Client: An arginine on one of the target's loops stands out, with two acidic binder residues, a leucine and a tryptophan gathered around it. The target is a LysR family transcriptional regulator from Actinomycetes, possibly just one domain, and the binder is an 82-residue, three-helix minibinder.

Target: MLWERTEVQTFLALAEELHFGRVAERLGLTTGRISQTIKKLERRIGAPLFERTSRQVSLTPLGRDLAADLAPLAQGMDEAVRRAVDPPACCGRDSSGRRPDSSSSRASKCSAGATPTAG

Starting binder: MSPELERKIDRWLRRIDRRVRRAARRRGFDEDNREALAIVVNSALWRLVERNPGVAEIDDAAIDREIRRMVRRALAELEALQ

Predicted complex (target, then binder):
């Protein structure tokens, strides 16, 4: 059973927002499309992932467990790609023709020892 | 949310339910399609509530016009999905 990337994204967004309209706006899709996507996923699994009433959307136990498993995997994929684009400083030098230093030791906004900017 | 707004939303949701069921019967929708219609219209109502802090002051005639518009738009949206 294969899930498309957009299907994973839709499921995780709904698990976060618990609101079809907000997910539709966030992803640039229609509410009907979001509903259709979730329904298709539920049919393929053979069980509901969400419960829906006129007042609220909530995760079923299966949906909660699936979201807990899938969210870190999706994050891990994103992080892996990010690392490939922006490798650790000690490894990424030659393309610029200049060596990145252990930090322009005073990098600009970095306060010397301040955590957010200290190298 | 205020108790007054809660009571209004309850009335509006019941009105939506009646209109959705009527529209679904007219189209011969099965239960899955009726549920999808309800999701789209209910989602539109909750977005209106979230976006409009003064929604409690909107009169019933204005809300009824909005609900009819929401149902019409939701039907068009679902038909486009085929």
């Amino acid at each position: 059973m294969l899930w498309e990337r957009t299907e994973v994204q839709t499921f995780l967004a709904l698990a976060e927002e618990l609101h079809f309209g907000r997910v539709a706006e966030r992803l640039g899709l229609t509410t009907g499309r979001i509903s259709q996507t979730i329904k298709k996923l539920e049919r393929r699994i053979g069980a509901p992932l969400f419960e829906r009433t006129s007042r609220q959307v909530s995760l079923t136990p299966l949906g909660r467990d699936l979201a807990a498993d899938l969210a870190p995997l999706a994050q891990g994929m994103d992080e892996a790609v990010r690392r490939a684009v922006d490798p650790p400083a000690c490894c990424g030098r030659d393309s610029s023709g200049r060596r990145p230093d252990s930090s322009s030791s005073r990098a600009s906004k970095c306060s010397a020892g301040a955590t957010p900017t200290a190298g | 949310m205020s108790p007054e707004l809660e009571r209004k939303i309850d009335r509006w949701l019941r009105r939506i339910d009646r209109r959705v069921r009527r529209a679904a019967r007219r189209r011969g929708f099965d239960e899955d399609n009726r549920e999808a219609l309800a999701i789209v219209v209910n989602s539109a109502l909750w977005r209106l509530v979230e976006r409009n802090p003064g929604v409690a002051e909107i009169d019933d005639a204005a809300i009824d016009r909005e609900i009819r518009r929401m149902v019409r738009r939701a039907l068009a949206e679902l038909e486009a999905l085929q």

Consultant: That is the target's Arg55, and the site extends from its loop onto nearby helices. Every structure and change in binding here is a computational prediction, not an experimental observation. Each variant is compared with the reference, the best design so far.

Client: In the binder's third helix, Leu81 rests against the target's Gly32, Arg33 and Gln36. What does L81K do?

Consultant: Predicted affinity falls sharply, and no reliable binding arrangement emerges. Lysine probably gives up nonpolar contact while bringing a positive charge close to Arg33.

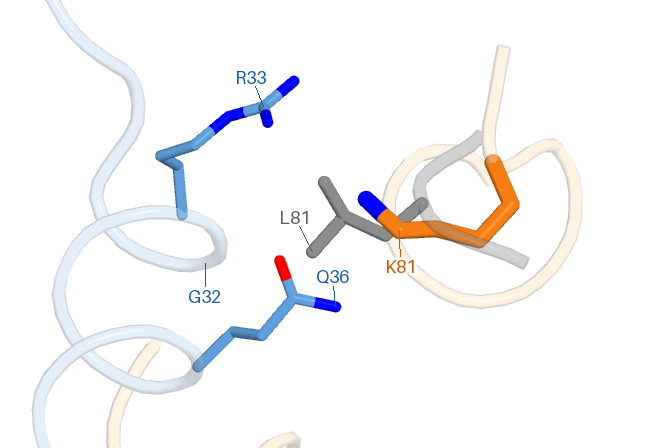
L81K laid onto the reference pose near Gly32, Arg33 and Gln36, with the old side chain gray, the new one orange and target residues blue. These views use one predicted model apiece and draw its polar contacts as dashes; the text goes by what most predictions agree on, which may be fewer bonds.

Client: Glu6, in the first helix, has a backbone hydrogen bond with the target's Arg55. How about E6M?

Consultant: Predicted affinity is lower. Methionine only grazes Arg55, and losing the acidic group there is a likely cause. Elsewhere, the binder's Glu50 loses its salt bridge to the target's Arg22, while its Glu77 gains a hydrogen bond to Thr30.

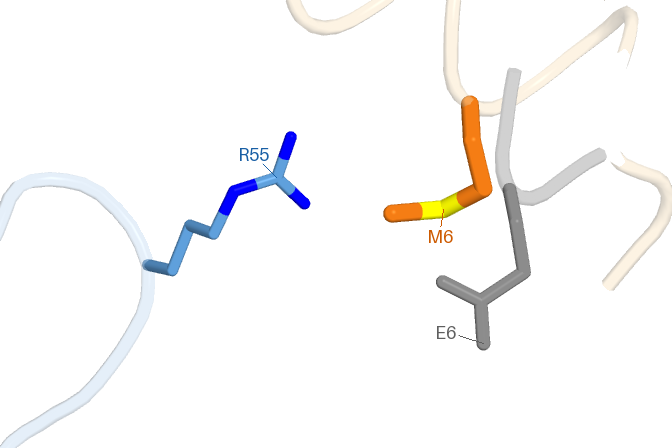
E6M beside the target's Arg55.

Client: Asn33, in the second helix, has no consistent contact with the target. What happens with N33L?

Consultant: Predicted affinity rises, and this becomes the reference. Leucine just brushes the target's Gln36, which the binder's Leu81 stops packing against, and Glu77 gains a hydrogen bond to the target's Thr30. These small changes don't clearly explain the gain, though leucine may suit a helix better than asparagine.

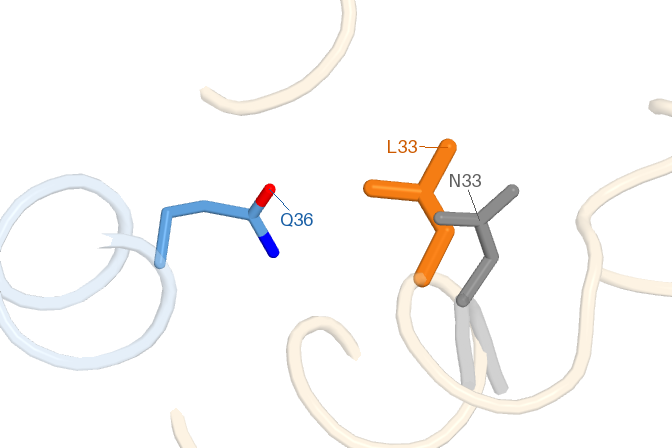
N33L near the target's Gln36.

Client: In this reference, the binder's Glu50 hydrogen-bonds to the target's His19. What about E50N?

Consultant: It lowers predicted affinity. Asparagine keeps no lasting hold on the target, perhaps because it is too short to reach His19.

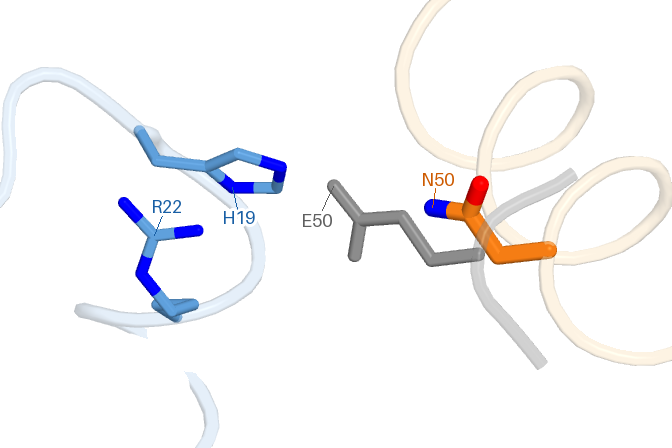
E50N with the target's His19 and Arg22.

Client: Suppose the binder's Leu33, lightly touching the target's Gln36, takes the substitution L33R.

Consultant: Predicted affinity is much lower. The binder sits in a different orientation, and the arginine finds no regular partner. Added positive charge may be unwelcome near an already basic surface.

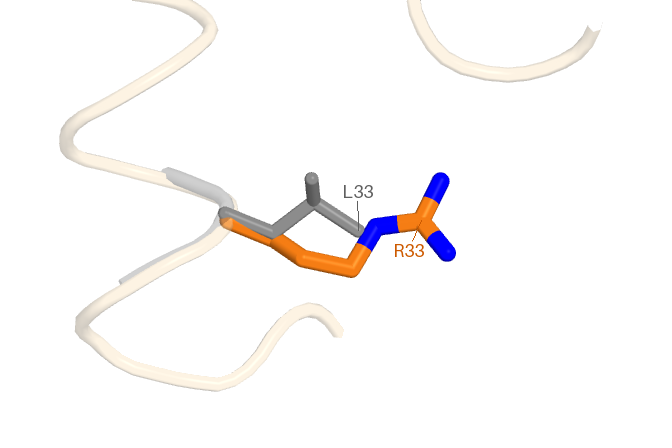
L33R, with the old binder laid onto the new pose and no target residue close enough to draw.

Client: Back to the binder's Glu6 and its backbone hydrogen bond with the target's Arg55. What does E6D give?

Consultant: Higher predicted affinity, so Asp6 joins Leu33 in the reference. Aspartate keeps the hydrogen bond and adds a salt bridge to Arg55. The charge is unchanged, so the shorter side chain presumably places it better.

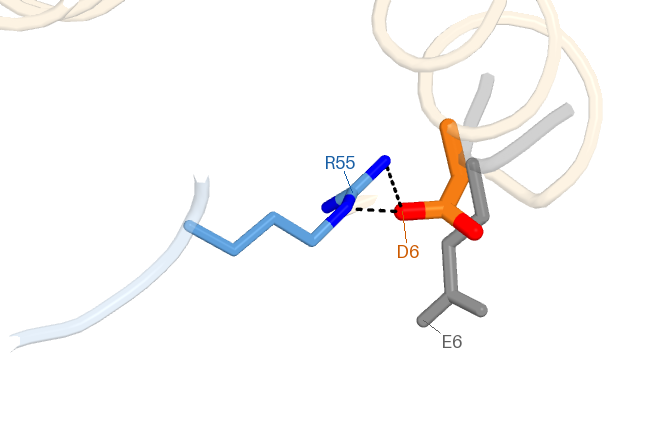
E6D beside the target's Arg55.

Client: Asn42, in the second helix, lies against the target's Ser54. How does N42F fare?

Consultant: Predicted affinity drops steeply, and the binder can't be placed with confidence. A phenyl ring may be too bulky so close to the loop.

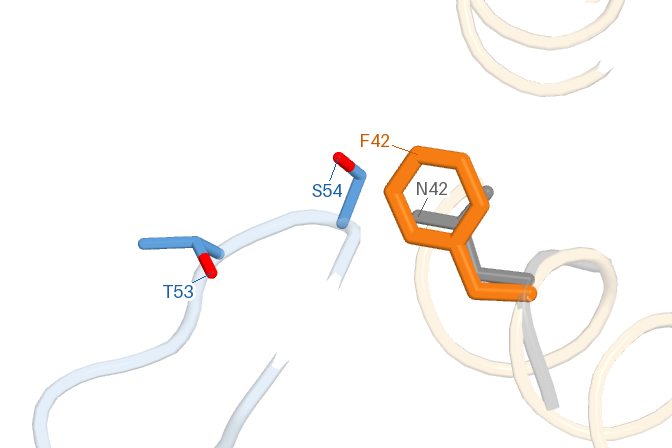
N42F laid onto the reference pose near the target's Thr53 and Ser54.

Client: The binder's Glu35 forms a salt bridge with the target's Lys39. And with E35G?

Consultant: There is a large fall in predicted affinity, with no dependable pose. Glycine removes the charge partner for Lys39 and may also loosen the second helix.

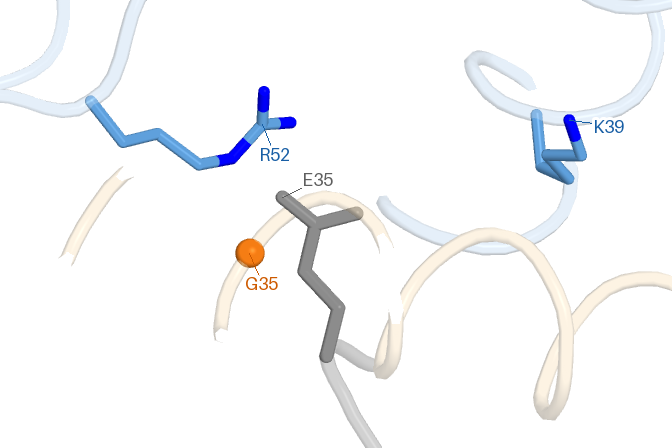
E35G with the target's Lys39 and Arg52.

Client: What about N42Y, again replacing the asparagine that meets the target's Ser54?

Consultant: Predicted affinity is far lower. Tyrosine makes no stable contact, the binder shifts, and its Asp32 and Arg51 lose salt bridges to the target's Arg43 and Glu25, respectively. Both aromatics fare badly here, which suggests limited room.

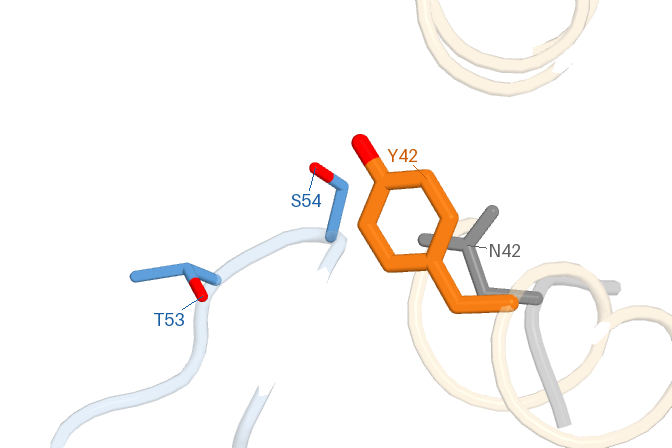
N42Y near the target's Thr53 and Ser54.

Client: The binder's Trp46 hydrogen-bonds to the backbone of the target's Ser54 and leans on Arg55. What comes of W46Y?

Consultant: Predicted affinity falls a long way. Tyrosine only skims those residues, and new contact between the binder's Ile9 and Arg55 doesn't compensate. Tryptophan seems to supply both a broad face for the arginine and a well-placed NH for the backbone.

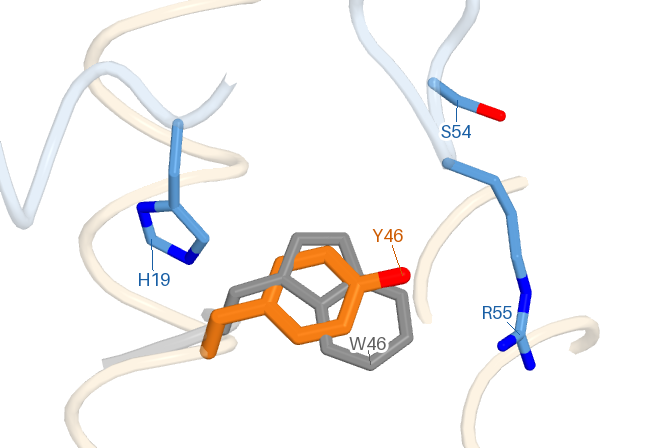
W46Y with the target's His19, Ser54 and Arg55.

Client: Leu78, in the third helix, sits against the target's Gly32. What is the effect of L78H?

Consultant: Much lower predicted affinity, and no trustworthy arrangement of the complex. Glycine leaves the target's helix backbone exposed, and leucine probably covers it better than a rigid, polar ring.

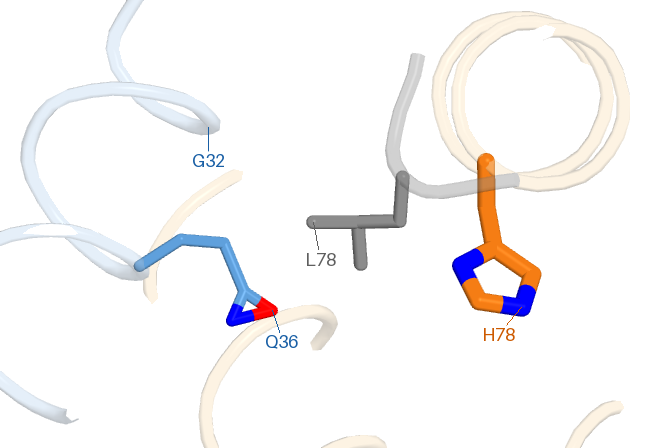
L78H laid onto the reference pose near the target's Gly32 and Gln36.

Client: In the first helix, Leu13 contacts the target's Ser54 and Arg55. How does L13Y compare?

Consultant: Predicted affinity falls heavily. Tyrosine keeps only the Arg55 contact, and the binder's Asp6 loses its backbone hydrogen bond. Trp46 leaves Ser54 and Arg55 for the target's His19, while Asn42 takes over bonding to the Ser54 backbone. The larger ring apparently crowds its neighbors out of place.

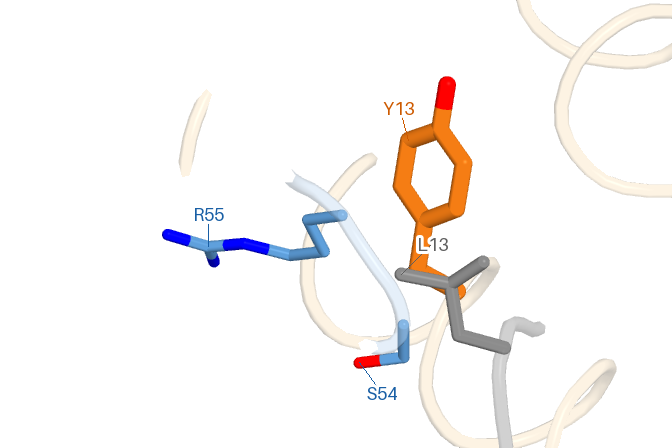
L13Y with the target's Ser54 and Arg55.

Client: The binder's Asp6 has both a salt bridge and a backbone hydrogen bond with the target's Arg55. What does D6R do?

Consultant: Predicted affinity plunges, and no convincing pose remains. Reversing the charge probably replaces attraction with repulsion between two arginines.

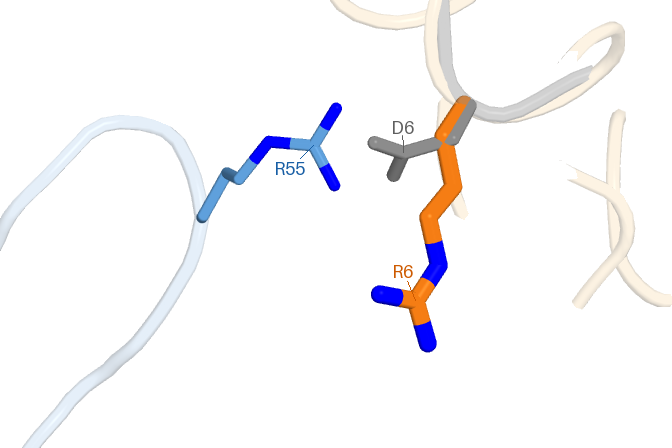
D6R laid onto the reference pose beside the target's Arg55.

Client: Ala36, in the binder's second helix, makes only faint contact with the target's Ser35 and Gln36. What about A36N?

Consultant: Predicted affinity is substantially lower. The binder moves, and asparagine settles against the target's Arg52 instead. It may not fit the space alanine occupies.

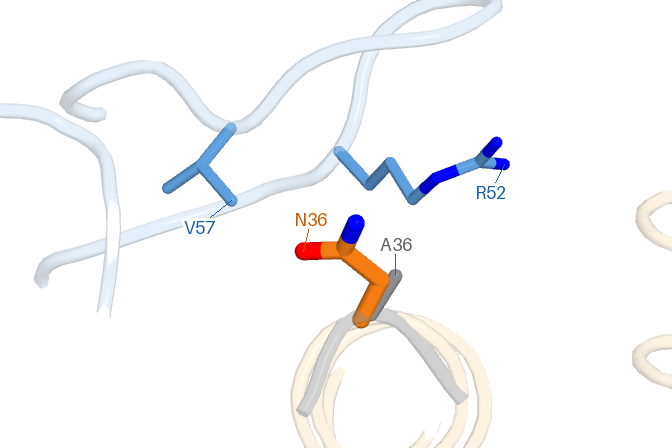
A36N near the target's Arg52 and Val57, with the old binder laid onto the new pose.

Client: And D6Q, in place of the aspartate paired with the target's Arg55?

Consultant: That brings a steep fall in predicted affinity. Glutamine hardly reaches Arg55, and both bonds are gone. Taken with methionine and arginine, this suggests the position needs negative charge, with polarity alone not enough.

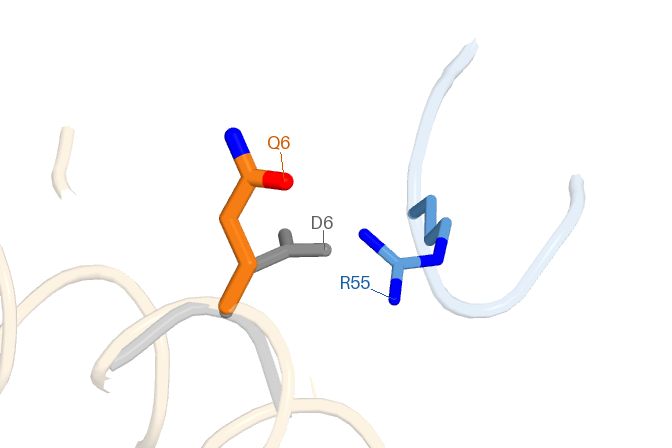
D6Q beside the target's Arg55.

Client: What does A36S do to the alanine that grazes the target's Ser35 and Gln36?

Consultant: Predicted affinity rises, and Ser36 is carried into the reference alongside Asp6 and Leu33. Serine hydrogen-bonds to both target residues. Its hydroxyl seems small enough to use these polar partners without displacing the binder, as asparagine does.

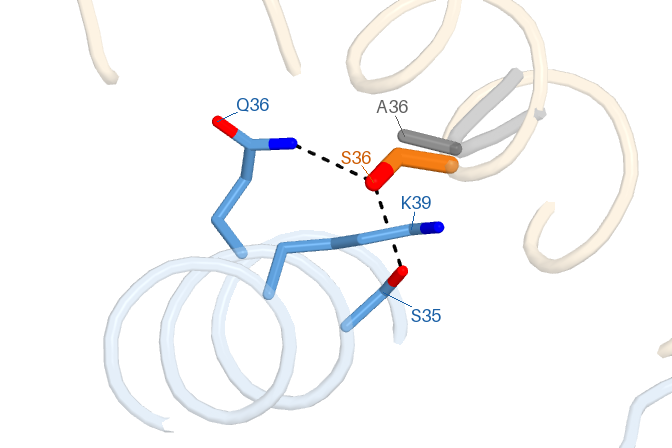
A36S with the target's Ser35, Gln36 and Lys39.

Client: Glu77, in the third helix, lies against the target's Thr30 and hydrogen-bonds to the Gly32 backbone. How about E77Y?

Consultant: Predicted affinity is far lower, and the binder's placement becomes uncertain. A carboxylate is well suited to exposed backbone NH groups at the start of a helix, a role tyrosine probably can't fill.

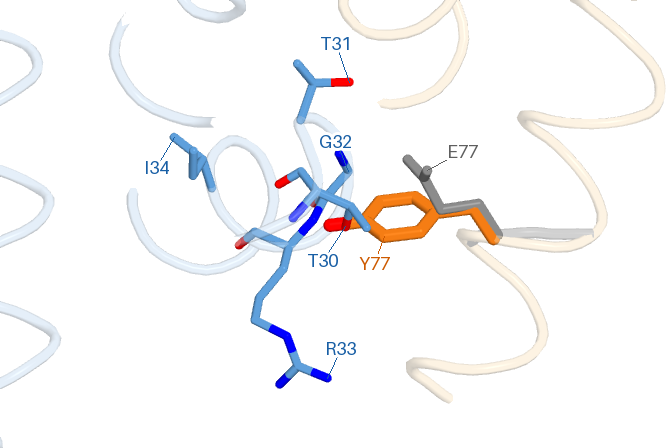
E77Y laid onto the reference pose near the target's Thr30, Thr31, Gly32, Arg33 and Ile34.

Client: The binder's Ser36 now hydrogen-bonds to the target's Ser35 and Gln36. What happens with S36Y?

Consultant: Predicted affinity falls sharply. The binder takes a different pose, with tyrosine against the target's Arg52, Thr53 and Ser54. As with asparagine, the original space is probably too tight.

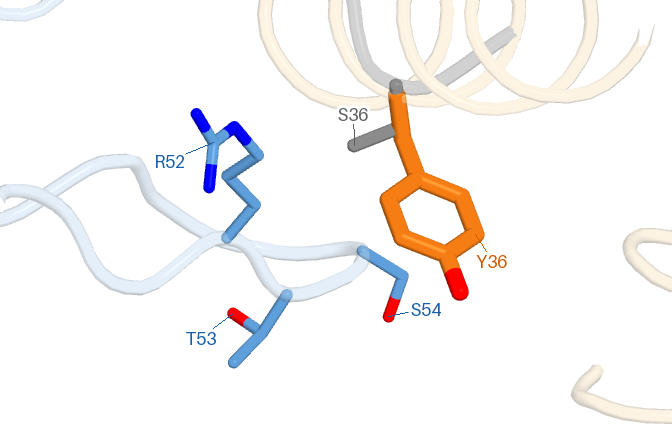
S36Y near the target's Arg52, Thr53 and Ser54, with the old binder laid onto the new pose.

Client: Which design comes out best overall?

Consultant: The one carrying E6D, N33L and A36S. Its predicted affinity is much higher than the starting binder's, and its interface is modelled with confidence.

Final binder: MSPELDRKIDRWLRRIDRRVRRAARRRGFDEDLRESLAIVVNSALWRLVERNPGVAEIDDAAIDREIRRMVRRALAELEALQ

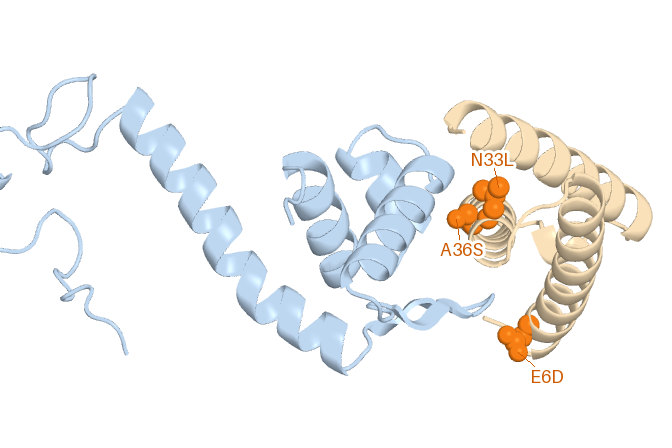
The final complex, with the target pale blue, the binder pale orange and side chains that differ from the start as orange spheres.

Client: So what does this target want from a binder?

Consultant: The predictions favor acidic groups facing its basic residues. The binder's Asp6 and Asp10 pair with the target's Arg55, with aspartate the best choice tried at position 6, and its Asp32 and Glu35 pair with Lys39. Around the target's Ser54 and Arg55, they favor tryptophan at binder position 46, leucine at 13 and the compact asparagine at 42.

Position 36 does best with a small hydrogen-bonding side chain, and 33 with leucine. Glutamates at 50 and 77 suit the target's His19 and Gly32 backbone, while leucines at 78 and 81 cover its Gly32 and Arg33. The binder's Ile39 rests on the target's Phe20, Ser35 and Arg52, and its Arg51 pairs with Glu25, though no variant tests these two or the aspartates at 10 and 32.

The predictions argue against positive charge at binder positions 6, 33 and 81, aromatic rings at 13, 36, 42, 77 and 78, anything larger than serine at 36, and giving up the tryptophan at 46 or the acids at 6, 35, 50 and 77.